# Fitting a nanobody to the TonB C-terminal domain

The surface this nanobody covers takes in one face of a helix, the neighboring strands and an adjoining loop. It belongs to the C-terminal domain of a TonB family protein from Enterobacterales. All structures and outcomes here are computed, and none comes from experiment.

Target sequence: MSGHQGWQSEVHQRIAKTKRYPRAALRYRSTGVSHIKVVLDSRGQVIAASLLNSSGTKILDKEALATISRAAPFPTPPETLLVDGRVEFIAPIVFDTTSI

Starting nanobody: QVQLVESGGGLVQPGGSLRLSCAASGFILSDNIMNWYRQVPGQGLEWVTSIFPSGKTRYADSVKGRFTVSRDNPKSTVSLQMNSLKPEDTGVYYCMAIGLSQGDLTHWGQGTQVTVSS

Numbering runs sequentially along each chain, without an antibody numbering scheme. At the start, the binder's framework meets the target's strands at His35, Asn53 and Ile90, while its CDR3 loop spans the helix and the strand residues Pro92 and Val94. Each design is compared with the baseline, the best design up to that point.

## Where CDR3 meets the helix

Does N35K/L105D/T106R increase predicted binding, decrease it or leave it unchanged? It decreases it sharply. In the baseline, the binder's Asn35 in CDR1 grazes target His35, Leu105 rests on target Ser9, and Thr106 hydrogen-bonds to target His12 while touching Pro92. Charges may suit these spots poorly, but the variant has no reliable pose to inspect.

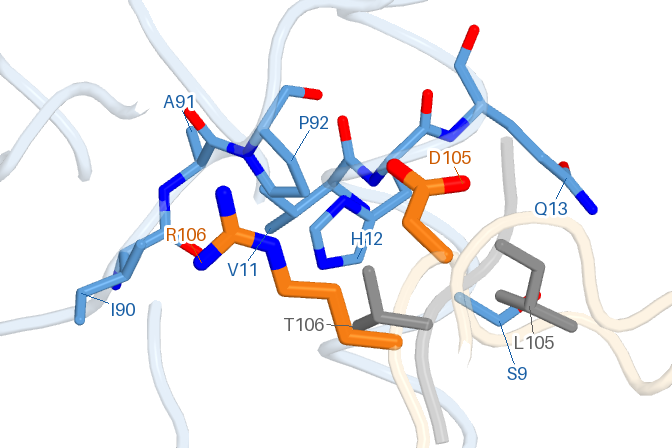
T106R and L105D near target Ser9, His12 and Pro92, overlaid on the earlier pose, with old side chains gray, new ones orange and target residues blue. Here and below, any dashes link polar atoms that lie close in one sampled model; the text goes by what most predictions agree on, which may be fewer bonds.

Is S54D/L100Y/L105V a predicted help, a hindrance or neither? A major hindrance. The binder's Ser54 in CDR2 has no steady contact to lose, but its Leu100 makes a hydrophobic contact with target Val94. Enlarging that leucine while shortening Leu105 may spoil the fit, though the model cannot place the variant with confidence.

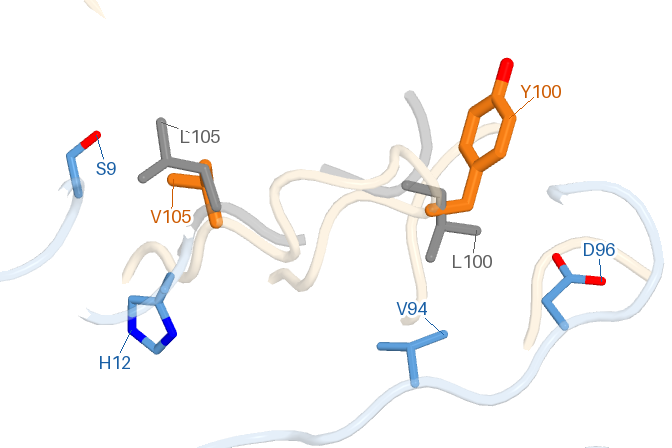
L100Y and L105V with target Ser9, His12 and Val94.

Is S54N/G103S/T106I an improvement or a regression in predicted binding? A large regression, again without a dependable pose. The binder's Gly103 only brushes target His12 and Ala16. Isoleucine at 106 keeps threonine's branched shape but lacks its hydrogen-bonding hydroxyl, one possible cost among these edits.

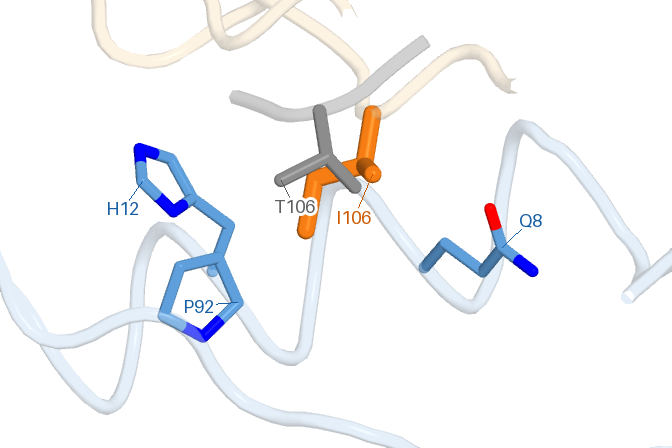
T106I with target Gln8, His12 and Pro92.

## CDR2 and the helix face

What does K56D/R58S/L105F do to predicted binding? It lowers it greatly, and the docking becomes uncertain. In the baseline's CDR2, Lys56 has no steady partner and Arg58 skims the target's Ser54–Gly56 loop. Both positive charges go, while an aromatic ring replaces the leucine beside target Ser9, so the causes cannot be separated.

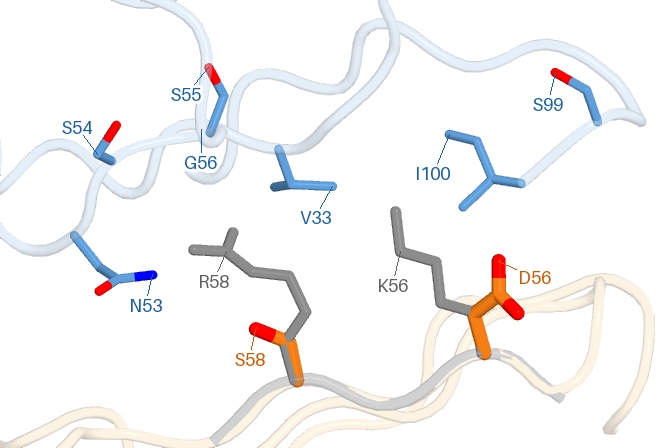
R58S and K56D, overlaid on the earlier pose, near target Asn53, Ser54, Ser55 and Gly56.

Should we expect G103L/L105Y/T106G to help or hinder? It hinders badly in the prediction, which settles on no clear pose. The binder gains bulk at 103 and 105, facing the helix, and loses the threonine side chain that reaches target His12 and Pro92. Either crowding or lost contact could be responsible.

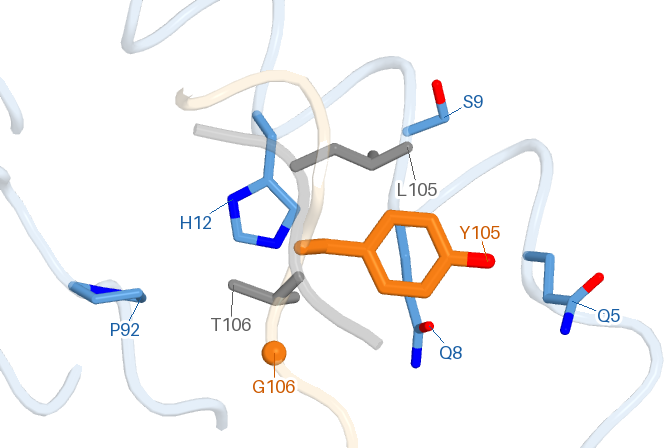
L105Y and T106G with target Ser9, His12 and Pro92.

Is G103N a predicted step forward or back? A step forward, and it becomes the baseline. Where glycine hardly reached the helix, the binder's Asn103 lies against target His12, Gln13 and Ala16. Its neighbors adjust: Thr106 lets go of His12, the backbone of Asp104 hydrogen-bonds to it instead, and Leu105 moves onto it from Ser9. A modest, neutral amide seems to suit this partly polar face.

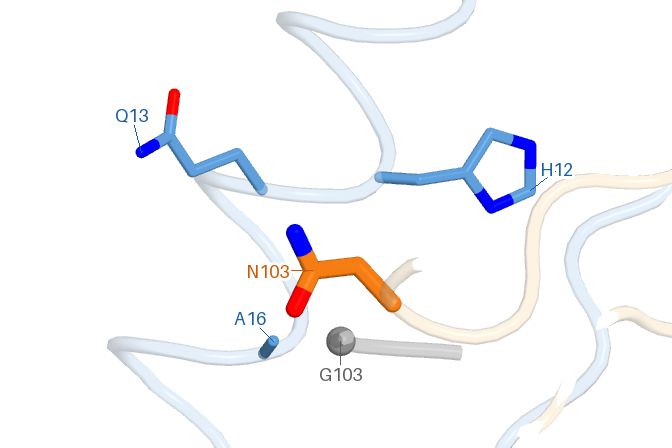
G103N with target His12, Gln13 and Ala16.

Does P53V/K56R/Q102E raise or lower predicted binding? It lowers it steeply, leaving no trustworthy pose. None of these binder positions has a steady target contact in the baseline, so contacts do not explain the result. Losing the rigid proline might reshape CDR2.

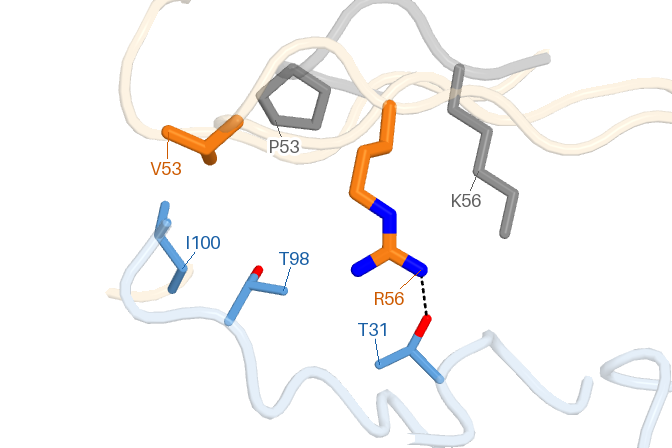
K56R and P53V with target Thr31, Thr98 and Ile100.

## Around His12 and Lys19

What is the computed verdict on K56L/D104S/L105E? A serious hindrance, with the binder's placement unresolved. Besides its backbone bond, the baseline's Asp104 forms a salt bridge with target Lys19 and touches Val94, while Leu105 sits against target Gln8 and His12. Serine gives up the bridge, and glutamate puts a charge where leucine nestled. Lys56 has no steady contact to forfeit.

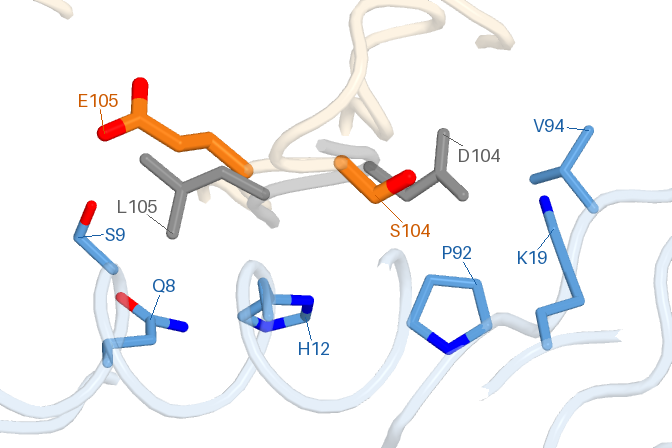
D104S and L105E, overlaid on the earlier pose, near target Gln8, His12, Lys19 and Val94.

Does D31K/K56R/D104G improve on the baseline or fall behind? It improves predicted binding, and all three edits are carried forward. Binder positions 31, in CDR1, and 56 make no steady contact before or after. Gly104 keeps the backbone bond to target His12 but loses the Lys19 salt bridge and the Val94 contact, so that bridge appears dispensable. Glycine may let the loop settle more easily, though no single edit can take the credit.

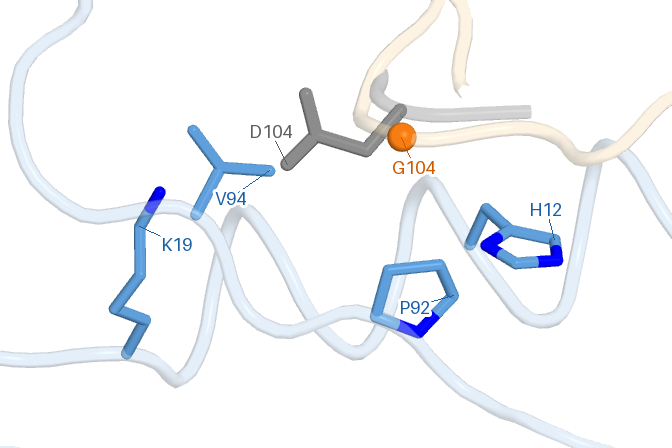
D104G with target His12, Lys19, Pro92 and Val94.

How does N103D change predicted binding? It decreases it heavily. The binder's new aspartate forms a salt bridge with target Lys19 in place of asparagine's contacts with His12, Gln13 and Ala16, and the binder's Phe52 loses target Val33. The two side chains are almost the same size, which suggests that the charge draws this residue away from a more useful seat.

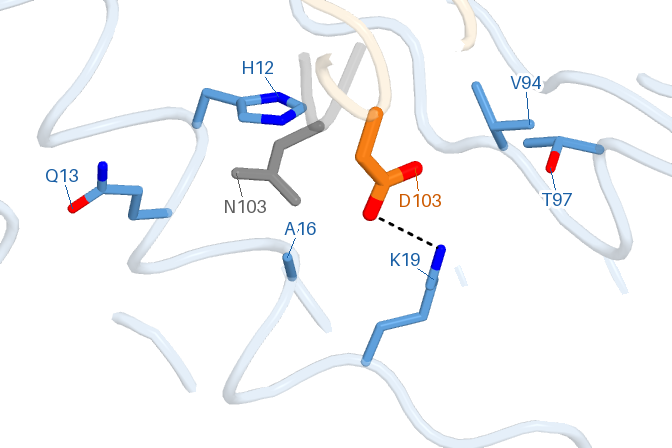
N103D with target His12, Gln13, Ala16 and Lys19.

Is G104K expected to help, hinder or do neither? It hinders severely. The lysine reaches target Val94, but the backbone bond to His12 disappears. The binder's Asn103 leaves His12 and Ala16, Leu105 touches Ser9 again, and Tyr37 no longer lies against target His35. The long, positive side chain seems to unseat the loop.

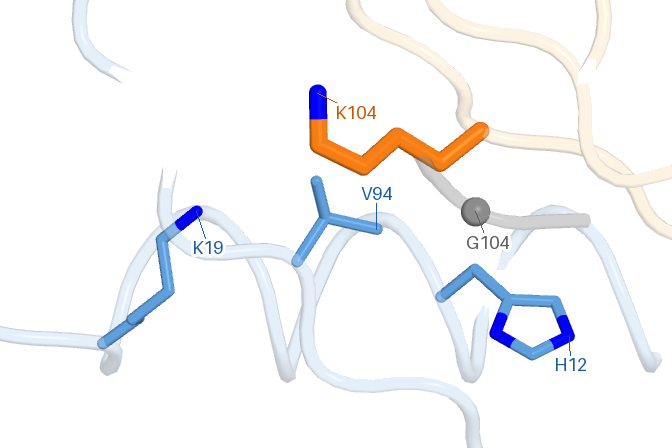
G104K with target His12, Lys19 and Val94.

## The strands and the flanking loops

Is F52L/R58L/T106W an advance or a setback in the prediction? A large setback, with no convincing pose. In the baseline, the binder's Phe52 covers target Val33 and Ile100, Arg58 hydrogen-bonds to the backbone of target Ser54, and Thr106 rests on Pro92. Leucines supply neither the ring nor the side-chain hydrogen bond, and tryptophan may be too large.

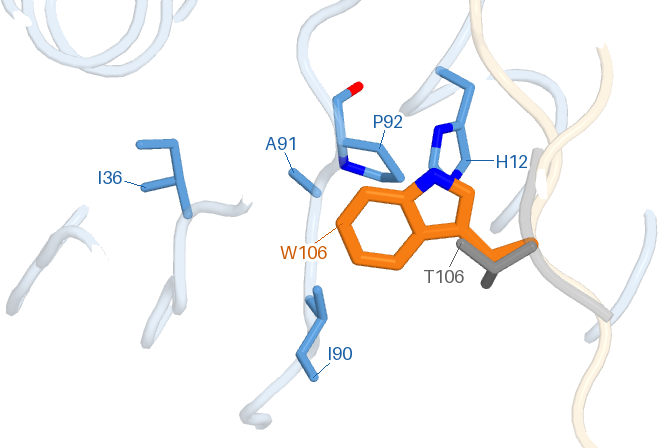
T106W, overlaid on the earlier pose, near target His12, Ile90 and Pro92.

Does G99L/S101R/Q102E increase or decrease predicted binding? It increases it, giving a new baseline. Binder positions 99 and 101 have no steady target contact either way, and Glu102 grazes target His12 just as glutamine did. The contacts offer no explanation, though an effect on CDR3's own shape is possible. With Q102E and K56R both now accepted, P53V looks the likeliest problem in the earlier P53V/K56R/Q102E design.

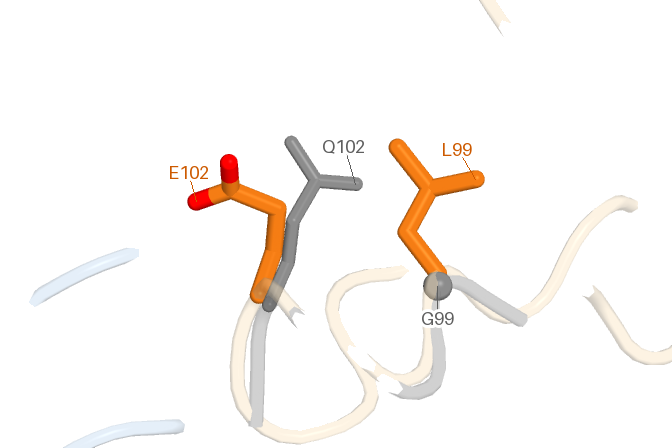
Q102E and G99L, with no target residue close enough to be drawn.

Is R58D/M96I/G104S a predicted help or hindrance? A considerable hindrance. The binder's Ser104 preserves the backbone bond to target His12, but Asp58 loses arginine's bond to target Ser54, and Ile96 loses methionine's faint touch on His35. The binder's Ile33 and Tyr37 also stop nestling against target Val33 and His35, respectively. The damage appears to lie on the strand and loop side.

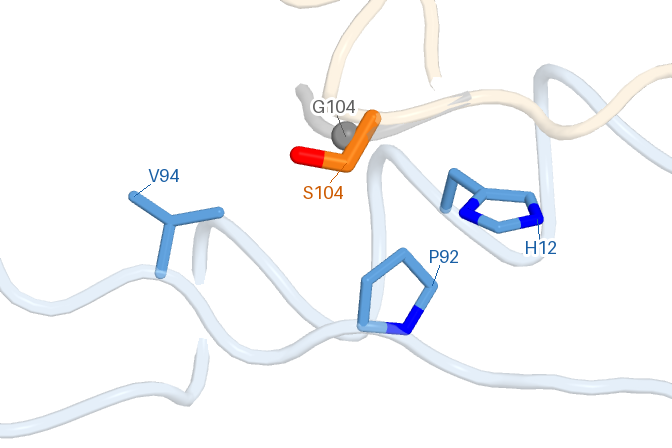
G104S with target His12, Pro92 and Val94.

Is G104R an improvement or a regression in modelled binding? A steep regression. The arginine touches target Val94 but brings its positive charge close to Lys19. As with lysine, the backbone bond to His12 goes and the binder's Asn103 leaves His12 and Ala16. New contacts from Arg58 to the backbone of target Ser55 and from Leu105 to Ser9 do not compensate. Aspartate, glycine and serine can all keep the His12 bond, so length and positive charge are the likely trouble.

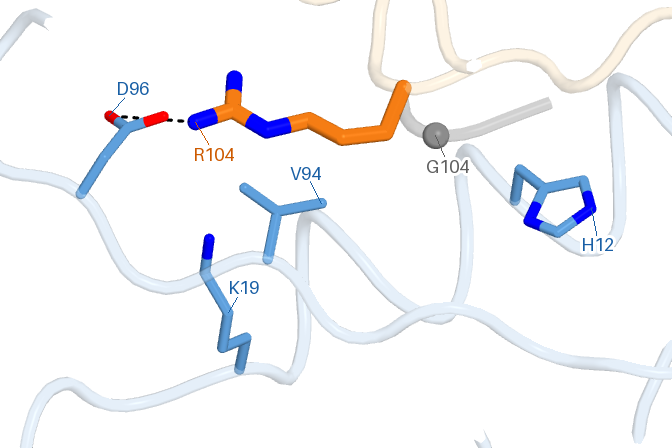
G104R with target His12, Lys19, Val94 and Asp96.

Does S54A/R58L/L105H strengthen or weaken predicted binding? It weakens it greatly, and no firm pose emerges. In this baseline, the binder's Ser54 hydrogen-bonds to the backbone of target Ile100 through both backbone and side chain. Alanine removes that hydroxyl, leucine at 58 cannot make arginine's bond to target Ser54, and histidine replaces the leucine against Gln8 and His12. Any of these could contribute.

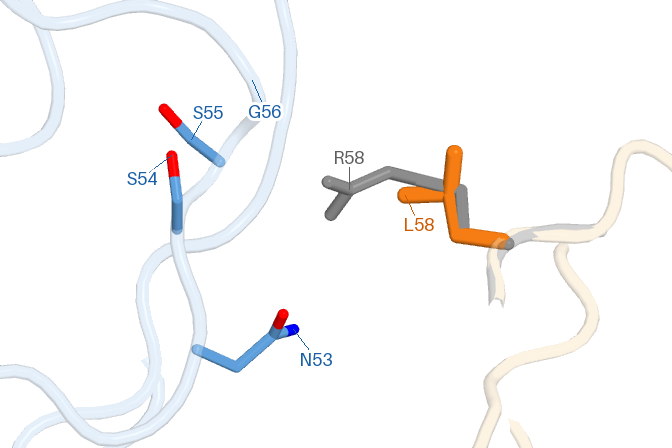
R58L, overlaid on the earlier pose, near target Asn53, Ser54, Ser55 and Gly56.

## The whole interface

The best design carries D31K/K56R/G99L/S101R/Q102E/G103N/D104G. Its predicted binding is far better than the starting nanobody's, and its interface is modelled with confidence.

Final nanobody: QVQLVESGGGLVQPGGSLRLSCAASGFILSKNIMNWYRQVPGQGLEWVTSIFPSGRTRYADSVKGRFTVSRDNPKSTVSLQMNSLKPEDTGVYYCMAILLRENGLTHWGQGTQVTVSS

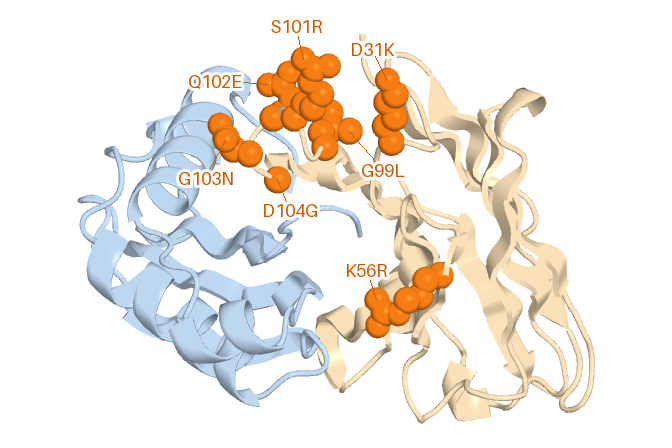
The final complex, with the target pale blue, the binder pale orange and side chains that differ from the start as orange spheres.

On the helix, the predictions favor a binder gathered around target His12: a neutral asparagine at 103, glycine at 104 with its backbone hydrogen bond, and leucine at 105.

On the strands, the favored design relies on hydrophobic and aromatic side chains. The binder's Ile33 and Phe52 cover target Val33, Ile98 and the compact Thr106 meet Pro92, and Leu100 meets Val94. From the framework, Tyr37, Leu45 and Trp108 gather at target Ile90, Tyr37 hydrogen-bonds to His35, and Trp47 rests on Asn53. In CDR2, Pro53 touches target Ile100, while Ser54 and Arg58 supply hydrogen bonds to the target's backbone.

The predictions argue most directly against aspartate at binder position 103, despite its salt bridge with target Lys19, and against lysine or arginine at 104. They also favor keeping the binder's Ser54, Arg58, Leu105 and Thr106, although those were only ever replaced alongside other edits.